# Tuning a nanobody against a helix-turn-helix protein

The surface this nanobody covers is a patch of helices and connecting loops, where charged side chains and exposed backbone sit beside leucines and tyrosines. It belongs to a sigma factor-like helix-turn-helix DNA-binding protein from Flavobacteriaceae.

Target sequence: MKTYSYDVPQDIFIRYQKAFEQVLDARHYEILRLRVEDGLGFSEIAKLYGLSTEYIRQCAELTFETLEQTGYVGKRVISK

Starting nanobody: QVKLEESGGGLVQAGGSLRLSCAASERTSRRNEMAWFRQAPGAEREFVAVISGRFQNPYYADSVKGRFTISRDNAKVTVYLQMNNLKREDTAVYFCAVLGAGLRPDDPKDYDYWGQGTQVTVSS

A model of the two together, with the target as the first chain:
């Protein structure tokens, strides 16, 4: 199974959820929430928004990079 | 209440360029996604582009990708649309809009506030 390097752990999301709402744009926060709370893949989220899967992935990457730079998340899970 | 004022429209020859501006009157529009739509005579409003607030992450309709650039100045609460390589089919009234609570950027029903529009006419 693949593990995406841009995933935010559920316990981190729950702990800092209010802070994430304040620092992220609404769409980026909702993408994060849908992935963490609802377990949706990028293509499922893309259908909800009428956007491309690539754009949804890009939003998730920007979110992770922002949260990493501000100290909320660390480097990544590597799947083998 | 958010008030939106578009400007920058006009007549331009095919292959030419125009830059549209949309000034928003209130701070809450800084965090909301802002978009451009257009409406040709006899047609429905068509999504053109949307941009997020802080990340300024743009998304484009396929018909304008590579030719149009949406950008945003959050200090002035202004969104722009740079239109290059204009074609006759780009002729329309261009509207600025602020996305509300809805999730679909291409659905006009998800937008809470609209400007009055600015005319763009592309001559051949």
């Amino acid at each position: 199974m693949k593990t995406y390097s841009y995933d935010v752990p559920q316990d981190i999301f729950i702990r800092y959820q209010k802070a994430f709402e304040q620092v992220l744009d609404a769409r980026h926060y909702e993408i994060l929430r849908l992935r963490v709370e609802d377990g949706l893949g990028f293509s499922e989220i893309a259908k909800l928004y009428g956007l491309s899967t690539e754009y949804i992935r890009q939003c998730a990457e920007l979110t992770f990079e922002t949260l990493e730079q501000t100290g909320y998340v660390g480097k990544r899970v590597i799947s083998k | 209440q958010v008030k939106l004022e578009e400007s920058g429209g006009g007549l331009v020859q095919a292959g030419g360029s125009l830059r549209l501006s949309c000034a928003a009157s209130e701070r809450t529009s800084r965090r909301n996604e802002m978009a451009w739509f257009r409406q040709a005579p006899g047609a429905e409003r068509e999504f053109v582009a949307v941009i997020s607030g802080r990340f300024q992450n743009p998304y484009y309709a396929d018909s304008v990708k590579g030719r149009f650039t949406i950008s945003r100045d959050n200090a002035k609460v202004t969104v722009y649309l740079q239109m290059n390589n204009l074609k006759r089919e780009d002729t329309a009234v261009y509207f600025c809009a602020v996305l509300g609570a809805g999730l679909r950027p291409d659905d006009p029903k998800d937008y809470d506030y609209w400007g009055q529009g600015t005319q763009v006419t592309v001559s051949s």

Every structure and outcome here is computed rather than measured. Residues are numbered sequentially along each chain, without an antibody numbering scheme.

At the start, the binder's CDR1 loop forms a salt bridge from E33 to target R27. CDR2 stretches from target D25 to Y55, and CDR3 lies against target R27, Y49 and L51. Each variant is built from and compared with the current lead, the best design so far.

## R104N

Is R104N favourable or unfavourable for binding?

Prediction: Unfavourable. In CDR3, R104 rests against target Y49 and hydrogen-bonds to the backbone of target K47. Asparagine may be too short to do the same, though the variant yields no reliable pose to check. The starting design stays.

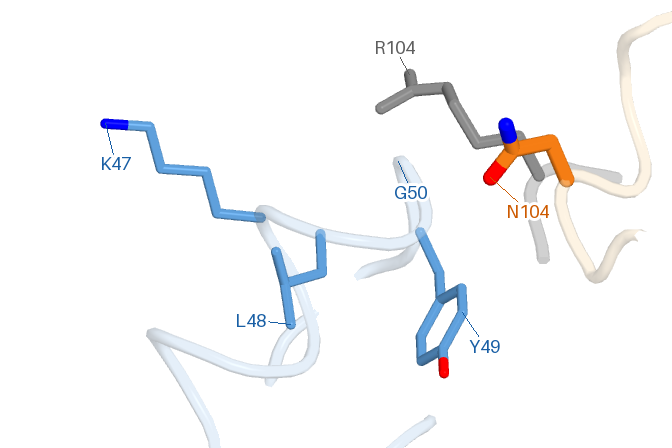
R104N beside target K47 and Y49, with the old side chain gray, the new one orange and target residues blue. The close-ups each come from a single predicted structure, whose polar contacts are dashed; the description keeps to bonds found in a majority of the models.

## P58L

Is P58L worth making?

Prediction: Probably not; binding is expected to fall. P58 in CDR2 only grazes target Y55, and the leucine variant cannot be placed with confidence. Proline restricts the backbone, so its role may be to shape the loop.

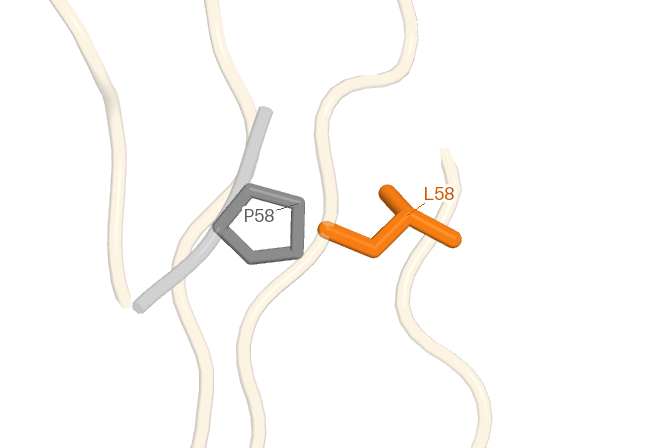
P58L, with no target residue near enough to be drawn.

## F55H

Would the nanobody bind better or worse after F55H?

Prediction: Better. F55 in CDR2 lies against target H28 and T66, with a backbone hydrogen bond to D25. Histidine keeps that bond, nestles among target L24, D25 and H28, and adds hydrogen bonds to D25 and T66. A polar ring plausibly suits these polar neighbours. This variant becomes the current lead.

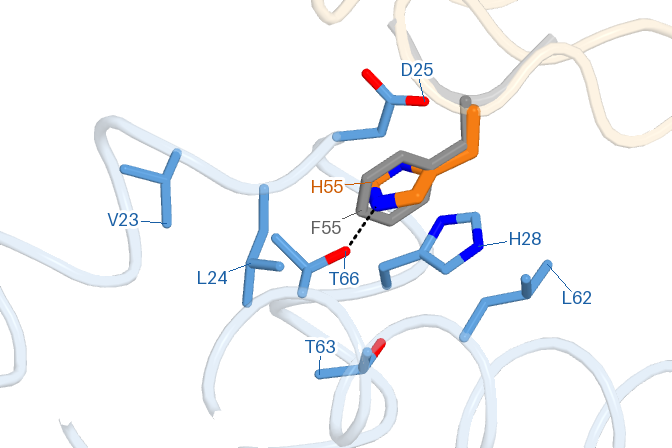
F55H among target L24, D25, H28 and T66.

## L103V

Should we expect L103V to bind less well than the current lead?

Prediction: Yes, weaker binding is expected. L103 in CDR3 touches target A26, R27, E30 and Y49, and its backbone bonds to R27. The shorter, beta-branched valine may fail to span that patch, but its pose is too uncertain to tell.

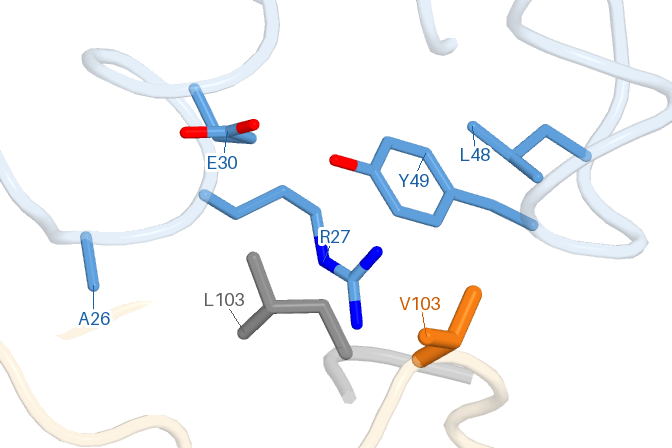
L103V near target A26, R27, E30 and Y49.

## G102P

Does G102P favour binding or work against it?

Prediction: Neither; it looks neutral. G102 in CDR3 merely brushes target Y49, whereas proline meets target A26, R27 and E30 and makes a backbone hydrogen bond to R27. However, binder L103 loses its packing against A26 and R27, and binder Y59 loses a hydrogen bond, so gains and losses may cancel. The current lead keeps glycine.

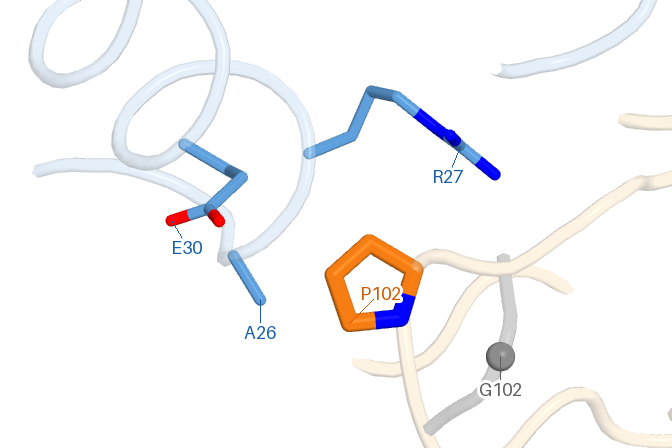
G102P by target A26, R27 and E30, with the old binder overlaid on the new pose.

## H55L/D106Q

Is the pair H55L/D106Q worth adopting?

Prediction: Probably, yes; a gain in binding is expected. Leucine gives up histidine's side-chain hydrogen bonds, keeps the backbone bond to target D25, and sits against target H28 and L62. In CDR3, D106 hardly reaches target Y49 and G50, while glutamine hydrogen-bonds to the G50 backbone. Binder G53 loses its bond to target D25. Neither mutation can take the credit alone, and both are carried forward.

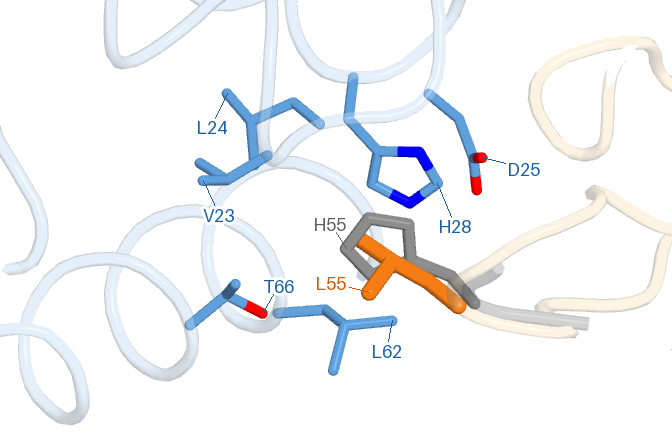
H55L among target D25, H28, L62 and T66.

## Y59L

Does binding get better or worse with Y59L?

Prediction: Worse, apparently. Like Y59 in CDR2, leucine contacts target L51 and Y55, but it lacks the hydroxyl to bond with the backbone of target S52. That loss may explain the drop, along with backbone bonds lost at binder N57 and L103. Tyrosine stays.

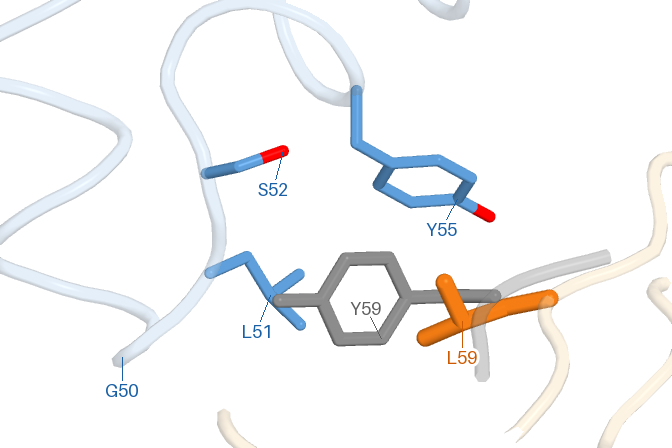
Y59L beside target L51, S52 and Y55.

## L55F

Would L55F be expected to weaken binding?

Prediction: No, binding should be comparable. Phenylalanine keeps leucine's contacts and adds target L24 and T66, while binder G53 regains its bond to target D25. The contacts do not explain why this brings no gain. Leucine remains in the current lead.

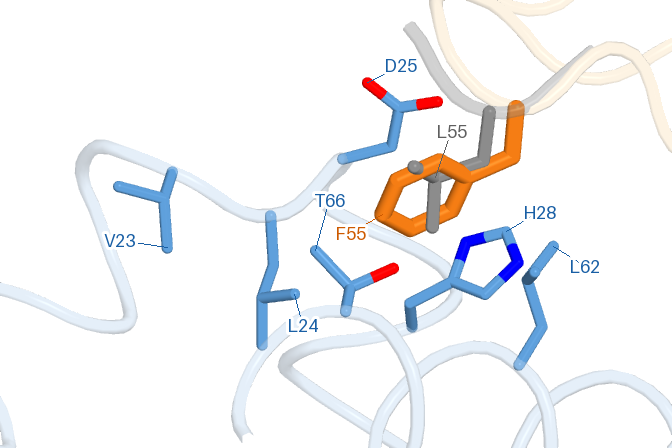
L55F among target L24, H28, L62 and T66.

## P58W

Is P58W a favourable or an unfavourable mutation?

Prediction: Strongly unfavourable. Proline makes only glancing contact with target Y55, and tryptophan leaves no dependable pose. As with leucine, losing proline's constraint or adding bulk may distort CDR2.

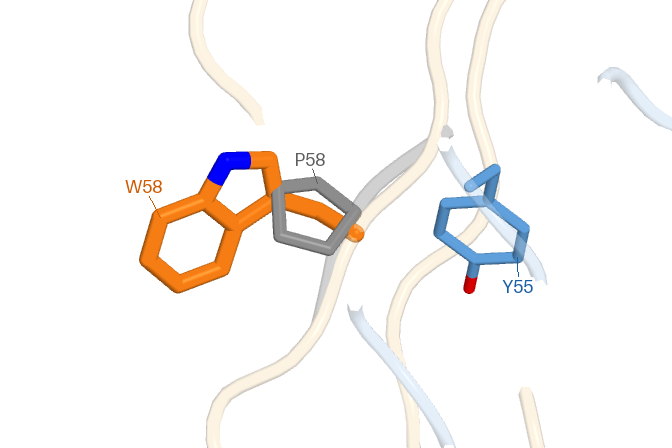
P58W next to target Y55.

## N57Q

Would N57Q pay off?

Prediction: Probably, yes; stronger binding is expected. N57 in CDR2 contacts target Y55 and L62. Glutamine, one methylene longer, keeps these, touches target C59 and hydrogen-bonds to target H28, which suggests that the extra reach helps. The bond from binder G53 to target D25 also returns. N57Q joins the current lead.

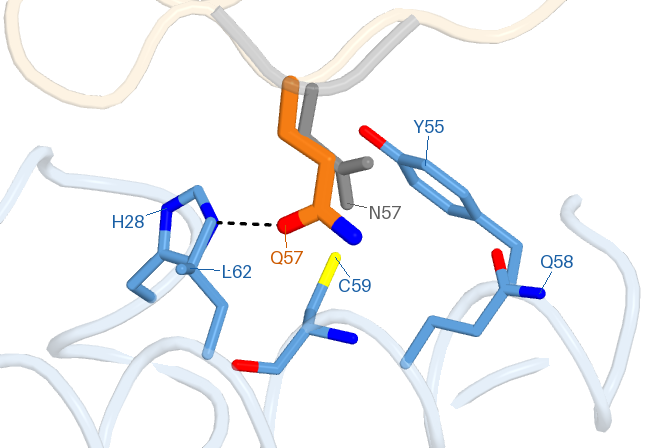
N57Q among target H28, Y55, C59 and L62.

## S29F/N32Y/G102P

Would S29F/N32Y/G102P bind better or worse?

Prediction: Better. CDR1 positions 29 and 32 have no consistent target contact before or after. Proline at 102 settles against target A26 and R27, where glycine only skimmed Y49. Some contacts go, including binder Q57's backbone bond to target Y55. This comparison cannot apportion the gain, and all three mutations enter the current lead.

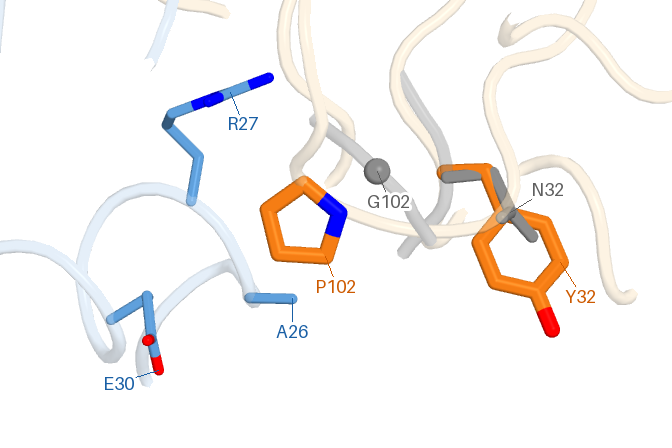
G102P and N32Y with target A26, R27 and E30, the old binder overlaid on the new pose.

## L103F

Is L103F likely to bind less well than the current lead?

Prediction: Yes, weaker binding is anticipated. Both residues make the same backbone hydrogen bond to target R27, and binder P102 even gains one. The contacts leave this decline unexplained, and leucine is kept.

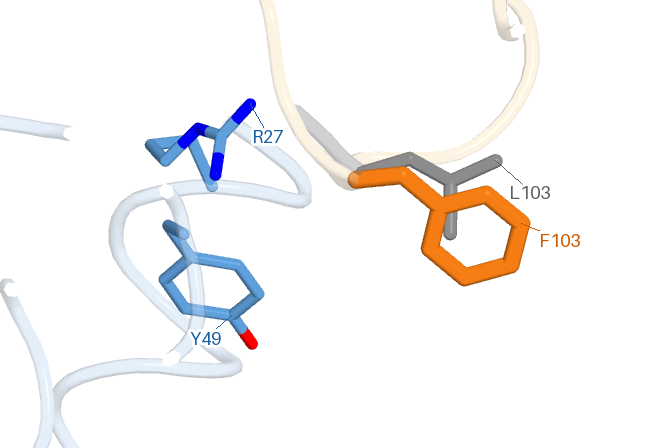
L103F near target R27 and Y49.

## Y59V

Does Y59V help or hinder binding?

Prediction: It hinders binding greatly. Valine still touches target Y55 but loses both the packing against target L51 and the bond to target S52. Leucine kept the L51 contact and cost less in an earlier lead, so reach probably matters alongside the hydroxyl.

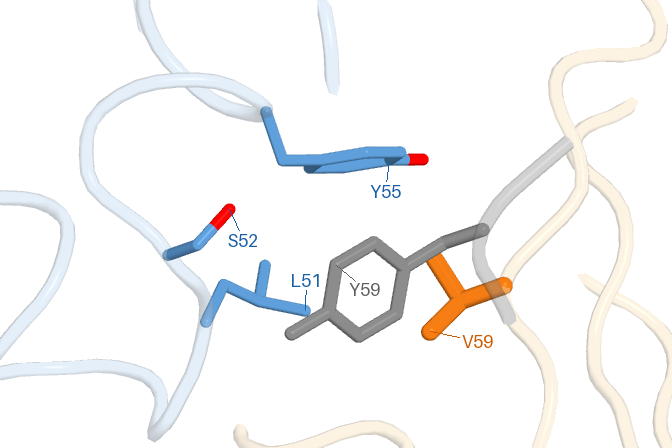
Y59V beside target L51, S52 and Y55.

## G53N/R54H/L55V

Is G53N/R54H/L55V a worthwhile change?

Prediction: Probably not; binding is expected to fall sharply. In the current lead, this CDR2 stretch grips target D25 through backbone hydrogen bonds, and R54 also bonds to the backbone of target Q22 and L24. The variant has no trustworthy pose. That grip may be disrupted, but no single mutation can be blamed.

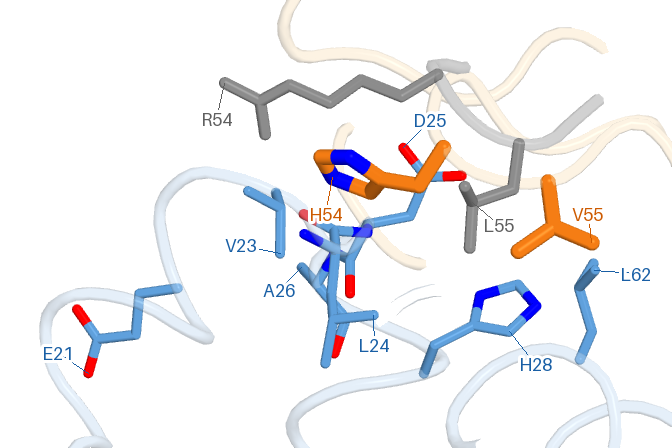
L55V and R54H near target L24, D25 and H28, with the variant overlaid on the earlier design's pose.

## P102G

Is binding better or worse after P102G?

Prediction: Worse, apparently. Glycine gives up proline's packing against target A26 and R27, leaving only a faint touch on R27, although binder L103 picks up target Y49. This reversal isolates proline as useful in the current lead, despite its neutral showing in an earlier background. Proline stays.

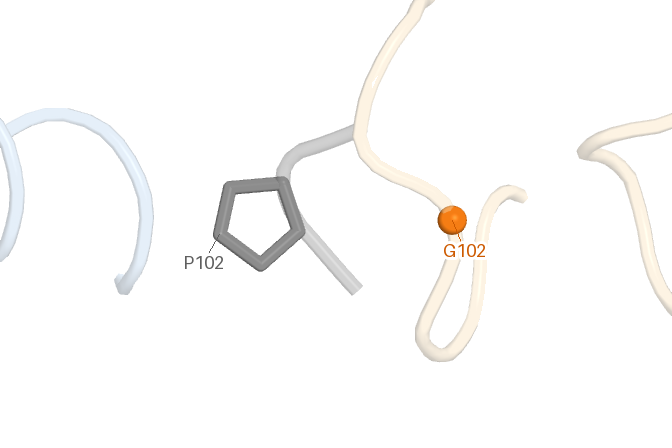
P102G, with the old binder overlaid on the new pose and no target residue close enough to draw.

## P58T/Y59V

Should we anticipate weaker binding from P58T/Y59V?

Prediction: Yes, much weaker. Threonine, like proline, scarcely meets target Y55, while valine again loses target L51 and S52. The binder's own S52 also lets go of target D25. Y59V alone already carries a large predicted penalty, so threonine's share is unclear.

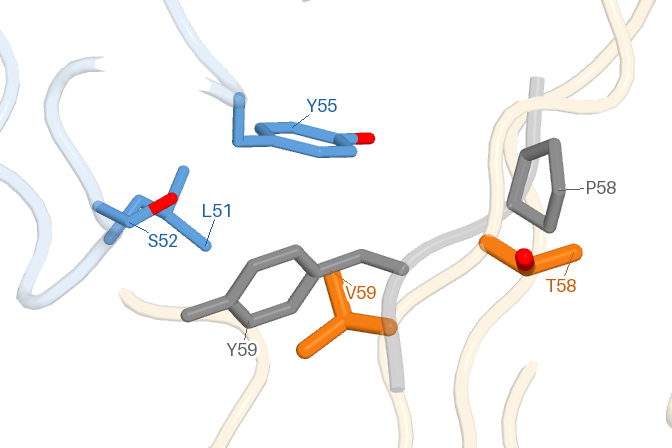
Y59V and P58T beside target L51, S52 and Y55.

## Q57Y/P58L/L103Q

Is Q57Y/P58L/L103Q favourable or unfavourable?

Prediction: Strongly unfavourable. The variant replaces the glutamine that bonds to target H28, the proline beside it, and the leucine whose backbone bonds to target R27. No convincing pose emerges. P58L was harmful alone, but the effects cannot be separated here.

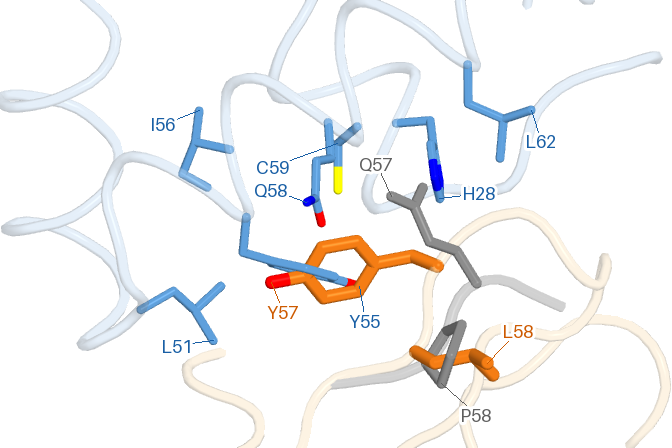
Q57Y and P58L near target H28, Y55 and L62, with the variant overlaid on the earlier design's pose.

## S29F/N32Y/F55L/N57Q/G102P/D106Q

The best design overall carries these mutations. It is predicted to bind far better than the start, with a confidently modelled interface.

Final sequence: QVKLEESGGGLVQAGGSLRLSCAASERTFRRYEMAWFRQAPGAEREFVAVISGRLQQPYYADSVKGRFTISRDNAKVTVYLQMNNLKREDTAVYFCAVLGAPLRPQDPKDYDYWGQGTQVTVSS

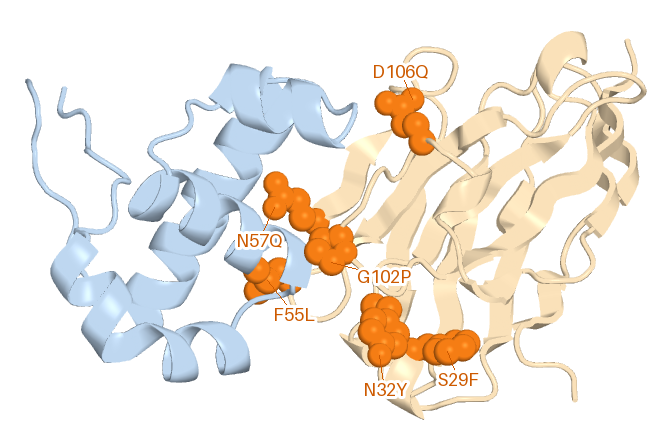
The whole final complex, with the target pale blue, the binder pale orange and side chains that differ from the start as orange spheres.

## What this target wants

The predictions favour a CDR2 that holds target D25 through binder S52 and the backbone of positions 53 to 55. Position 55 allows some choice: histidine beats phenylalanine in one background, and leucine matches phenylalanine in another. Position 57 prefers glutamine, an amide long enough to reach target H28. Position 58 does best with proline, and 59 with tyrosine, whose ring covers target L51 and Y55 while its hydroxyl finds the target's backbone.

Around target R27, the favoured design keeps binder E33's salt bridge, a proline at 102 whose benefit depends on context, and leucine at 103. Arginine at 104 lies against target Y49, and glutamine at 106 reaches the backbone of target G50. That glutamine and the aromatics at binder 29 and 32 are never tested alone.

The predictions argue against shortening binder residues 59 or 104, putting bulky side chains at 58, swapping 103 for valine or phenylalanine, and rewriting 53 to 55 all at once.